Q: The target is a GIY-YIG nuclease family protein from an unclassified Curtobacterium: MPLSSDERKTYRVYALVDPTNGVPYYVGQTANTLANRRQDHVRKSGNTRKGTWVRGLLSNHLEPQIVLLEELTGHRRDAYEREAYWIRKLRDEGQPLLN

The starting nanobody, numbered sequentially, is: QVQLQESGGGLVQAGGSLRLSCAASGSVFSNYMTTWYRQAPGKQREWVATMFPGDITAYASSVEGRFTLSRDNAKNTVYLQMNSLKPEDTAVYYCNLMGGSKKYWGQGTQVTVSS

Folding the sequences together gives this model.
């Protein structure tokens, strides 16, 4: 199926939350389950500020918690638009997102 | 100027329930994030639960399934319903209100759970 990115799917816009203080540090979107997406963040190291934060949690035997912000059915571009909305909204409220 | 008042703490036997309130007075900030923390003597402050804008909630794993957040916007109050309480839940509970670049703290309310 060469056009899977253009198919209508259910997308989840989510926050990753630091379990030590309950503060959201990252917003993302996914067509996968939240459980699978959280595991992707835990298993994959990256050279981003978010990756450094996750590794810091793991070194203290903690993991980020994932919180559903919005669920929608549409195209991936719709998910990107809602992701951008939540990033803006949380930053305007003073949250320290690493995106 | 916003002031926060926690209430609803007390002494309860294990297995019991309490409802904490975090009431804000002064300016009302409908999109504020409200977070509950707790601190037992000699321990570091611990996150308990967060209410995001839009009444989206998150809970620390130690309390999930037992504690529930709710909000009454007319009273500018967030509630923490605590069920199936354990001695390990004994602590001073603090609410924190975050909006824009400002943070507000209450003075705390004591919860004591006897075995």
């Amino acid at each position: 199926m060469p056009l899977s990115s253009d198919e209508r799917k259910t997308y989840r816009v989510y926050a990753l939350v630091d379990p030590t203080n309950g503060v959201p540090y990252y917003v993302g979107q996914t067509a996968n389950t939240l459980a699978n997406r959280r595991q992707d963040h835990v298993r994959k190291s990256g050279n981003t500020r978010k990756g450094t934060w996750v590794r810091g949690l793991l070194s203290n035997h903690l993991e980020p918690q994932i919180v559903l912000l919005e669920e929608l059915t549409g195209h991936r571009r719709d998910a990107y638009e809602r992701e951008a909305y939540w990033i803006r909204k949380l930053r305007d409220e003073g949250q320290p997102l690493l995106n | 100027q916003v002031q926060l008042q926690e209430s609803g703490g007390g002494l309860v036997q294990a297995g019991g329930s309490l409802r904490l309130s975090c009431a804000a007075s002064g300016s009302v900030f409908s999109n504020y994030m409200t977070t509950w923390y707790r601190q037992a003597p000699g321990k570091q402050r611990e996150w308990v639960a967060t209410m995001f804008p839009g009444d989206i909630t998150a809970y620390a794993s130690s309390v999930e399934g037992r504690f529930t957040l709710s909000r009454d916007n007319a009273k500018n109050t967030v509630y923490l319903q605590m069920n199936s309480l354990k001695p390990e839940d004994t602590a001073v509970y603090y609410c924190n209100l975050m909006g824009g670049s400002k943070k507000y703290w209450g003075q705390g309310t004591q919860v004591t759970v006897s075995s």

A: All structures and effects on binding here are computational judgements, not measurements.

Q: The binder's N31 grazes the target's K89 and E93, while I56 in CDR2 rests against target L69 and W86. Would N31D with I56L be an upgrade?

A: No, a large predicted downgrade, with no reliable binding pose. An acid near E93 or a reshaped hydrophobic contact could be responsible; this mutant cannot separate them.

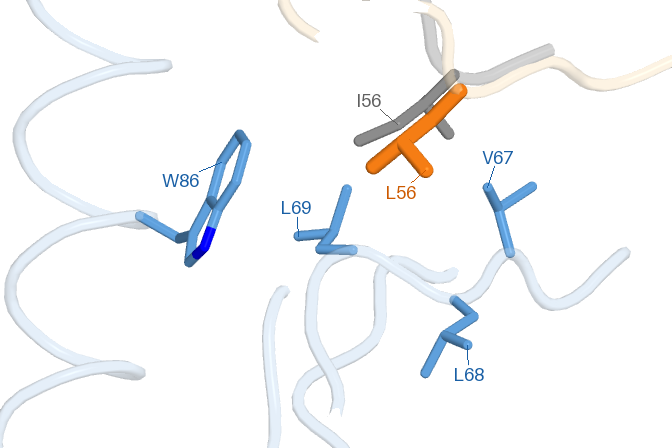
I56L near target L69 and W86, with the old side chain gray, the new one orange and target residues blue. Only one of the repeated predictions is pictured each time, with dashes for its possible hydrogen bonds; the text follows the consensus of the predictions, so the two can differ.

Q: T35 in CDR1 only brushes the target's N21. Is T35D bad news?

A: Yes, predicted binding suffers badly, and the placement becomes uncertain. A charge may be hard to accommodate at the edge of the interface.

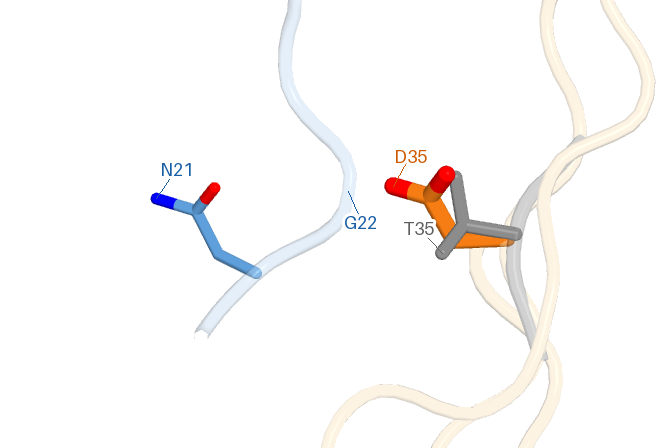
T35D laid onto the earlier pose, beside target N21 and G22.

Q: In CDR2, A58 lightly touches the target's Q65 and V67, and Y59's backbone hydrogen-bonds to Q65. What would A58S with Y59R do?

A: Binding would probably weaken sharply, and no dependable pose emerges. The pair may disturb the backbone that meets Q65, though neither change can be singled out.

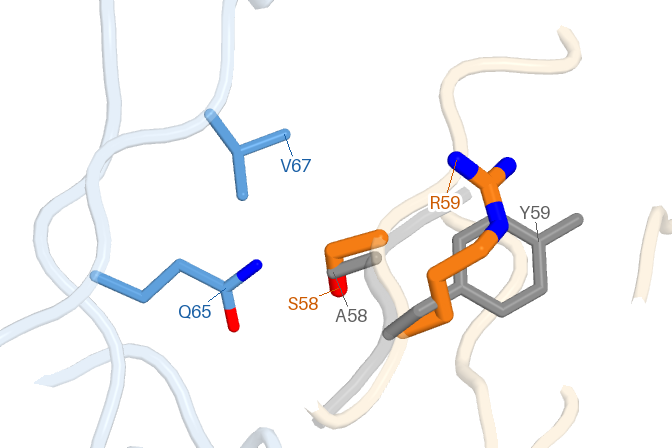
A58S and Y59R, with target Q65 and V67.

Q: T57 in CDR2 skims the target's V67. How would you characterise T57N?

A: Neutral: predicted binding is essentially unaltered. Asparagine skims V67 too, suggesting this side chain contributes little. The starting sequence remains the working design.

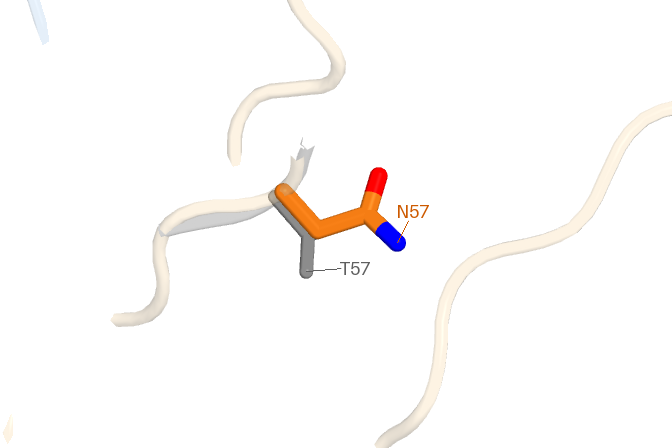
T57N, with no target residue close enough to draw.

Q: G99 in CDR3 just reaches the target's E93. Is the binder improved by G99L?

A: It appears not; the prediction hardly moves. Leucine finds no lasting contact. The binder's F52 loses target V67, and G100 loses its backbone hydrogen bond with E93, apparently at little cost.

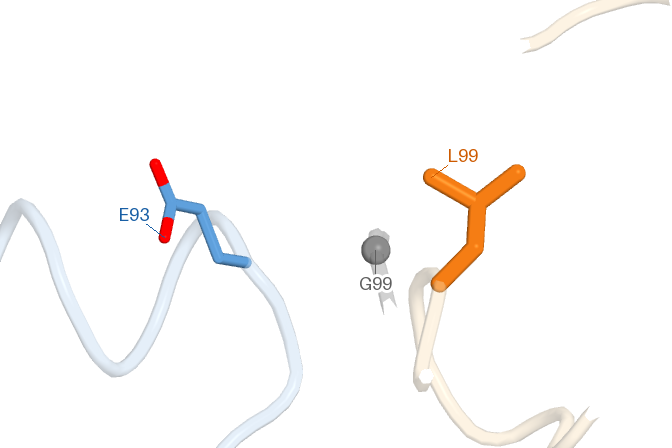
G99L, with target E93.

Q: N31 sits lightly by the target's K89 and E93, and T50 hydrogen-bonds to the backbone of target G22. Would N31R with T50R be an upgrade?

A: No, a steep predicted downgrade. The binder adopts a different pose, with R31 grazing target N21, and R50 lying against V67 and hydrogen-bonding to L68's backbone. The long arginines may not fit the original arrangement, but their effects are not separable.

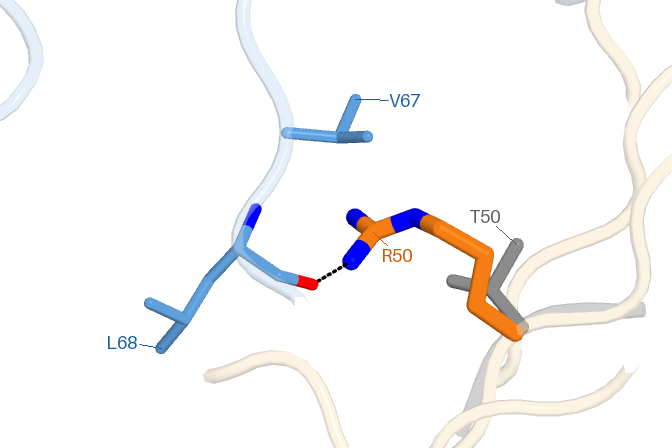
T50R near target V67 and L68, with the old binder laid onto the new pose.

Q: Back to I56, which nestles against the target's L69 and W86. Is I56L alone bad news?

A: Yes, predicted binding falls heavily, leaving no trustworthy pose. This change suffices to explain the first mutant's result. Leucine is as hydrophobic as isoleucine but branches differently, so shape probably matters here.

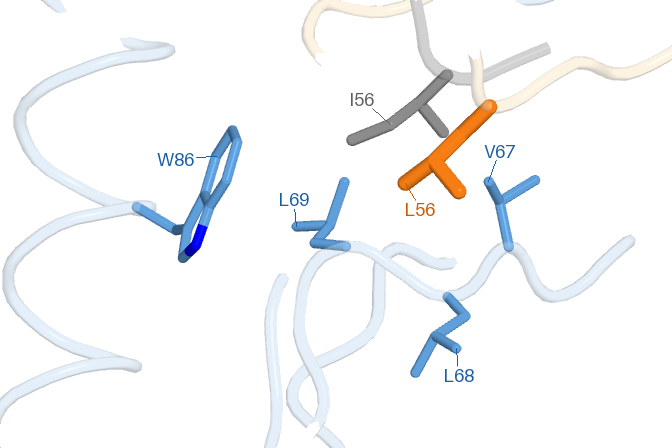
I56L alone, with target V67, L68, L69 and W86.

Q: D55 in CDR2 has no persistent target contact. What would happen with D55G?

A: Binding would probably weaken greatly, with no clear pose. Contacts do not explain this. Glycine might loosen the loop that presents I56.

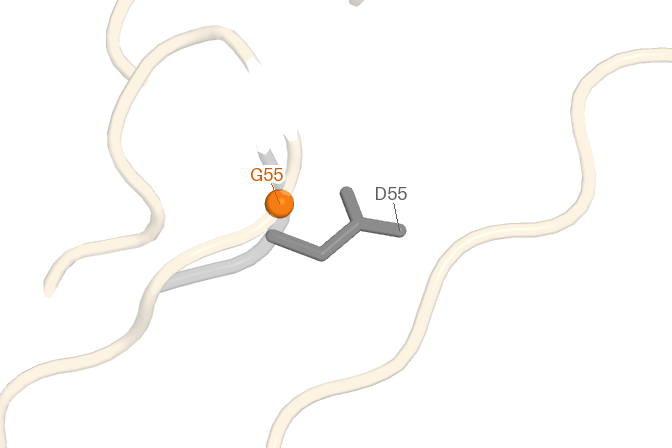
D55G, with no target residue near enough to show.

Q: What is the effect of I56V, again at the contact with target L69 and W86?

A: Strongly unfavourable in the prediction, and the pose is unresolved. Valine keeps isoleucine's branching but lacks one carbon. Taken with leucine, that suggests this patch needs both reach and shape.

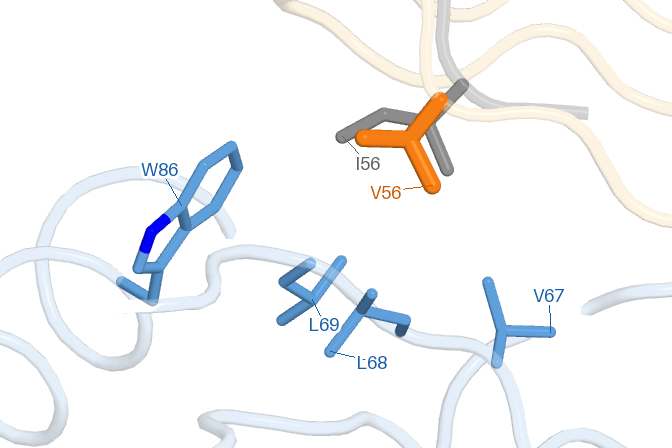
I56V, with target L69 and W86.

Q: G99 makes only glancing contact with the target's E93. Is the binder improved by G99Q?

A: It appears not; predicted binding is far worse. Glutamine still grazes E93, and F52 loses target V67. The tolerated leucine mutant lost that too, so the contacts leave this drop unexplained.

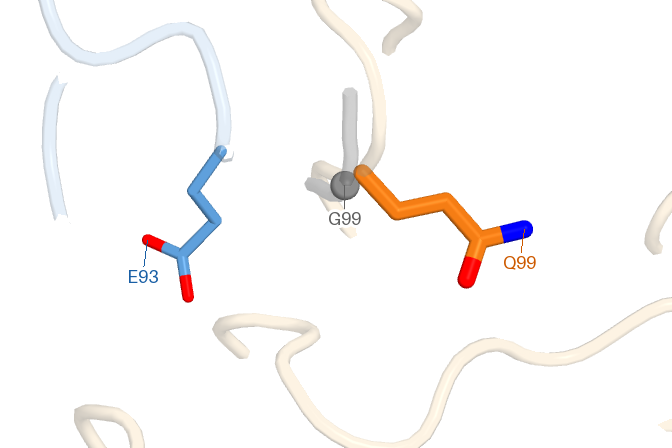
G99Q, with target E93.

Q: G100 in CDR3 shares a backbone-to-backbone hydrogen bond with the target's E93. Would G100R be an upgrade?

A: Yes, a predicted upgrade, and it enters the working design. The hydrogen bond goes, and arginine lightly touches target D92, E93 and G94. Its positive charge plausibly suits this acidic helix end, although no salt bridge is evident.

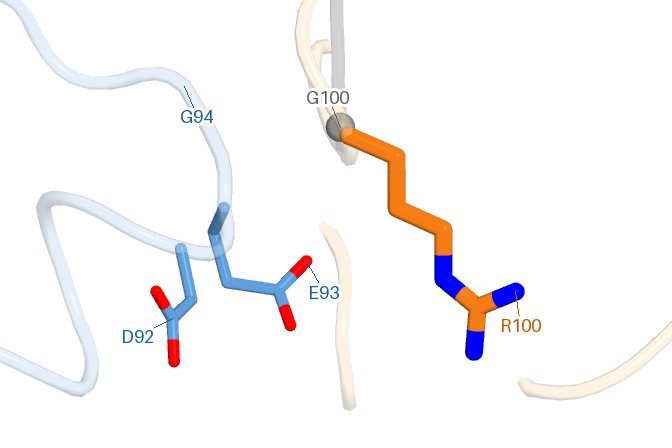
G100R, with target D92, E93 and G94.

Q: Y32 in CDR1 has no stable contact, and S101 in CDR3 brushes the target's E93 and G94. Is Y32H with S101G bad news?

A: No, good news: predicted binding rises, and both are kept. H32 grazes E93 and G101 forms a backbone-to-backbone hydrogen bond with it, while F52 loses target V67. Glycine may let the loop approach more closely, but the credit belongs to the pair.

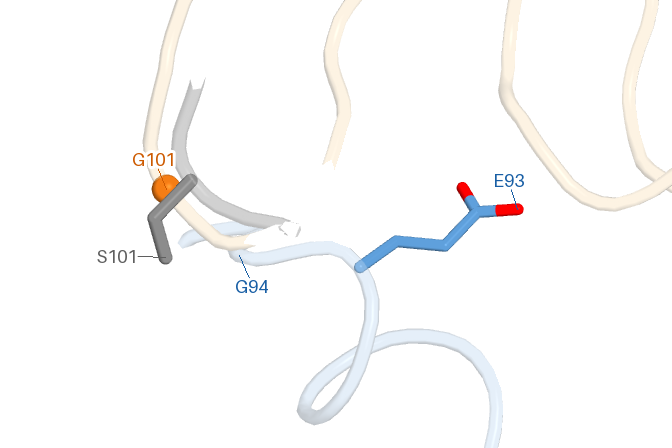
S101G, with target E93 and G94.

Q: T57 sits at the fringe of the target's V67. What would T57Y do to the working design?

A: Probably very little. Tyrosine also only skims V67, so the larger ring seems to find nothing extra to grip. Threonine stays.

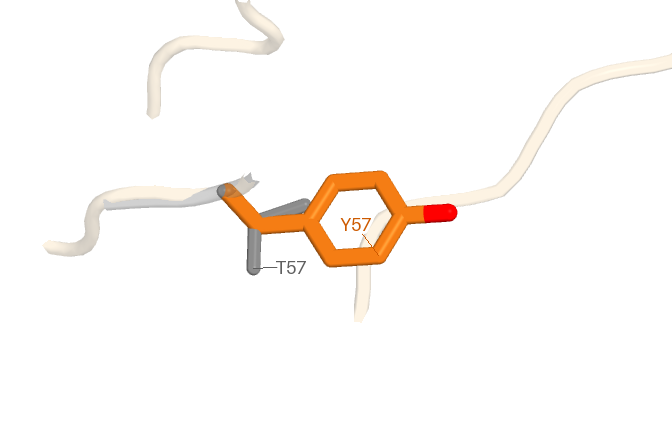
T57Y, with no target residue within drawing range.

Q: M33 in CDR1 lies against the target's P24 and Q95. How would you characterise M33S?

A: Favourable: predicted binding improves, and serine joins the working design. It hydrogen-bonds to target E93 through both backbone and side chain. The binder's M98 now packs against Q95 and F52 regains V67, while T50 loses its bond to G22. A small hydroxyl-bearing residue probably suits the glutamate and leaves room for neighbours to settle.

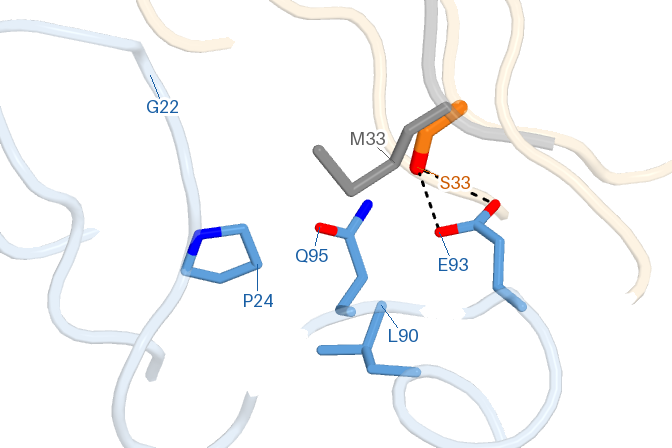
M33S, with target P24, E93 and Q95.

Q: R100 lightly touches the target's D92 and E93. Is the binder improved by R100K?

A: It appears not; predicted binding is about level. Lysine touches the same acids, consistent with charge mattering more than exact shape. Arginine stays.

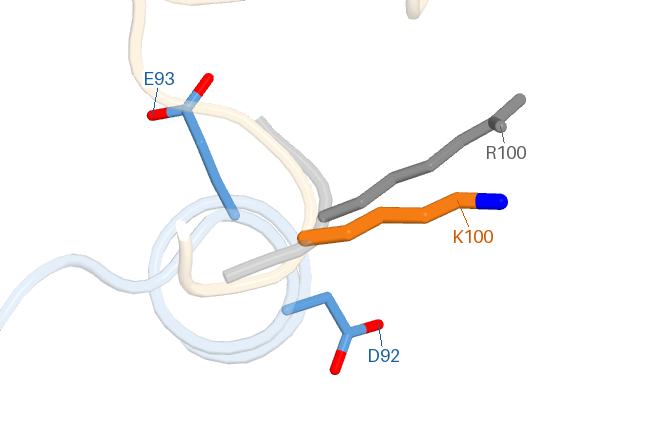
R100K, with target D92 and E93.

Q: G99 still grazes the target's E93. Would G99Y be an upgrade?

A: No, more of a wash in the prediction, so glycine stays. Tyrosine merely grazes E93 as well, and the binder's W47 loses target Q65. Since leucine and tyrosine are both tolerated, bulk alone seems unlikely to explain glutamine's result.

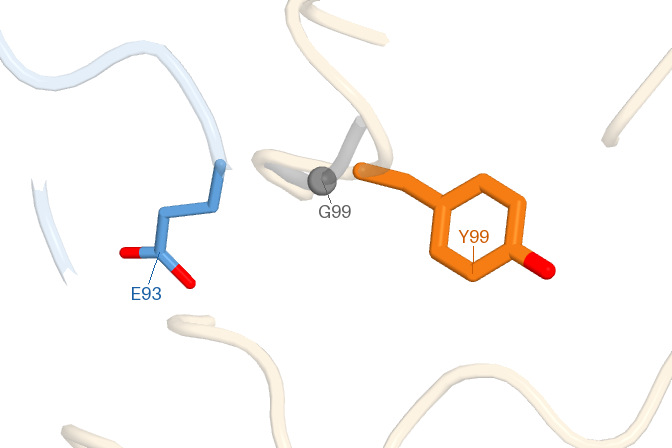
G99Y, with target E93.

Q: F52 in CDR2 covers the target's V17, P24 and V67, and T57 brushes V67. Is F52M with T57I bad news?

A: Yes, predicted binding suffers. M52 retains only P24, I57 still brushes V67, and M98 loses its packing against target E93. Losing the broad aromatic ring is the likelier cause, since position 57 tolerated other residues, but neither change is isolated.

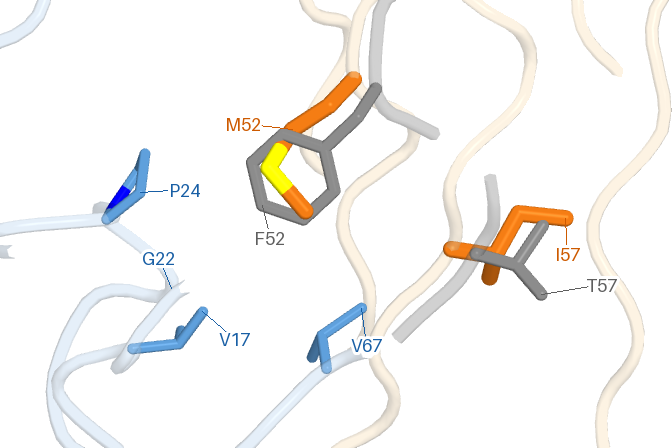
F52M and T57I, with target V17, P24 and V67.

Q: Which design comes out best overall?

A: The one carrying Y32H, M33S, G100R and S101G, predicted to bind far better than the start, with a confidently modelled interface: QVQLQESGGGLVQAGGSLRLSCAASGSVFSNHSTTWYRQAPGKQREWVATMFPGDITAYASSVEGRFTLSRDNAKNTVYLQMNSLKPEDTAVYYCNLMGRGKKYWGQGTQVTVSS

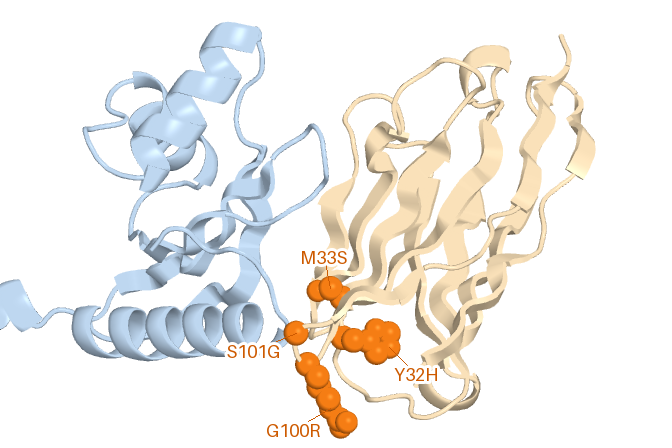
The final complex, with the target pale blue, the binder pale orange and side chains that differ from the start as orange spheres.

Q: What does this target want from a binder?

A: The predictions favour a closely fitted hydrophobic CDR2: isoleucine at 56 against target L69 and W86, the F52 ring across V17, P24 and V67, and P53 against K89 and L90. Framework aromatics complete that surface, with Y37 packing against and hydrogen-bonding to target N21, and W47 covering P19, N21, G22 and Q65. Y59's backbone also bonds to Q65.

Around the target's E93, they favour hydrogen bonds and nearby positive charge: serine at 33, arginine or lysine at 100, and glycine at 101, assessed only alongside H32. The binder's M98 adds packing against target E93, G94 and Q95.

They disfavour even conservative swaps at 56, along with T35D, D55G and G99Q, and the pairs A58S with Y59R, N31R with T50R, and F52M with T57I. None of the changes at 57 or 99 brings a predicted gain.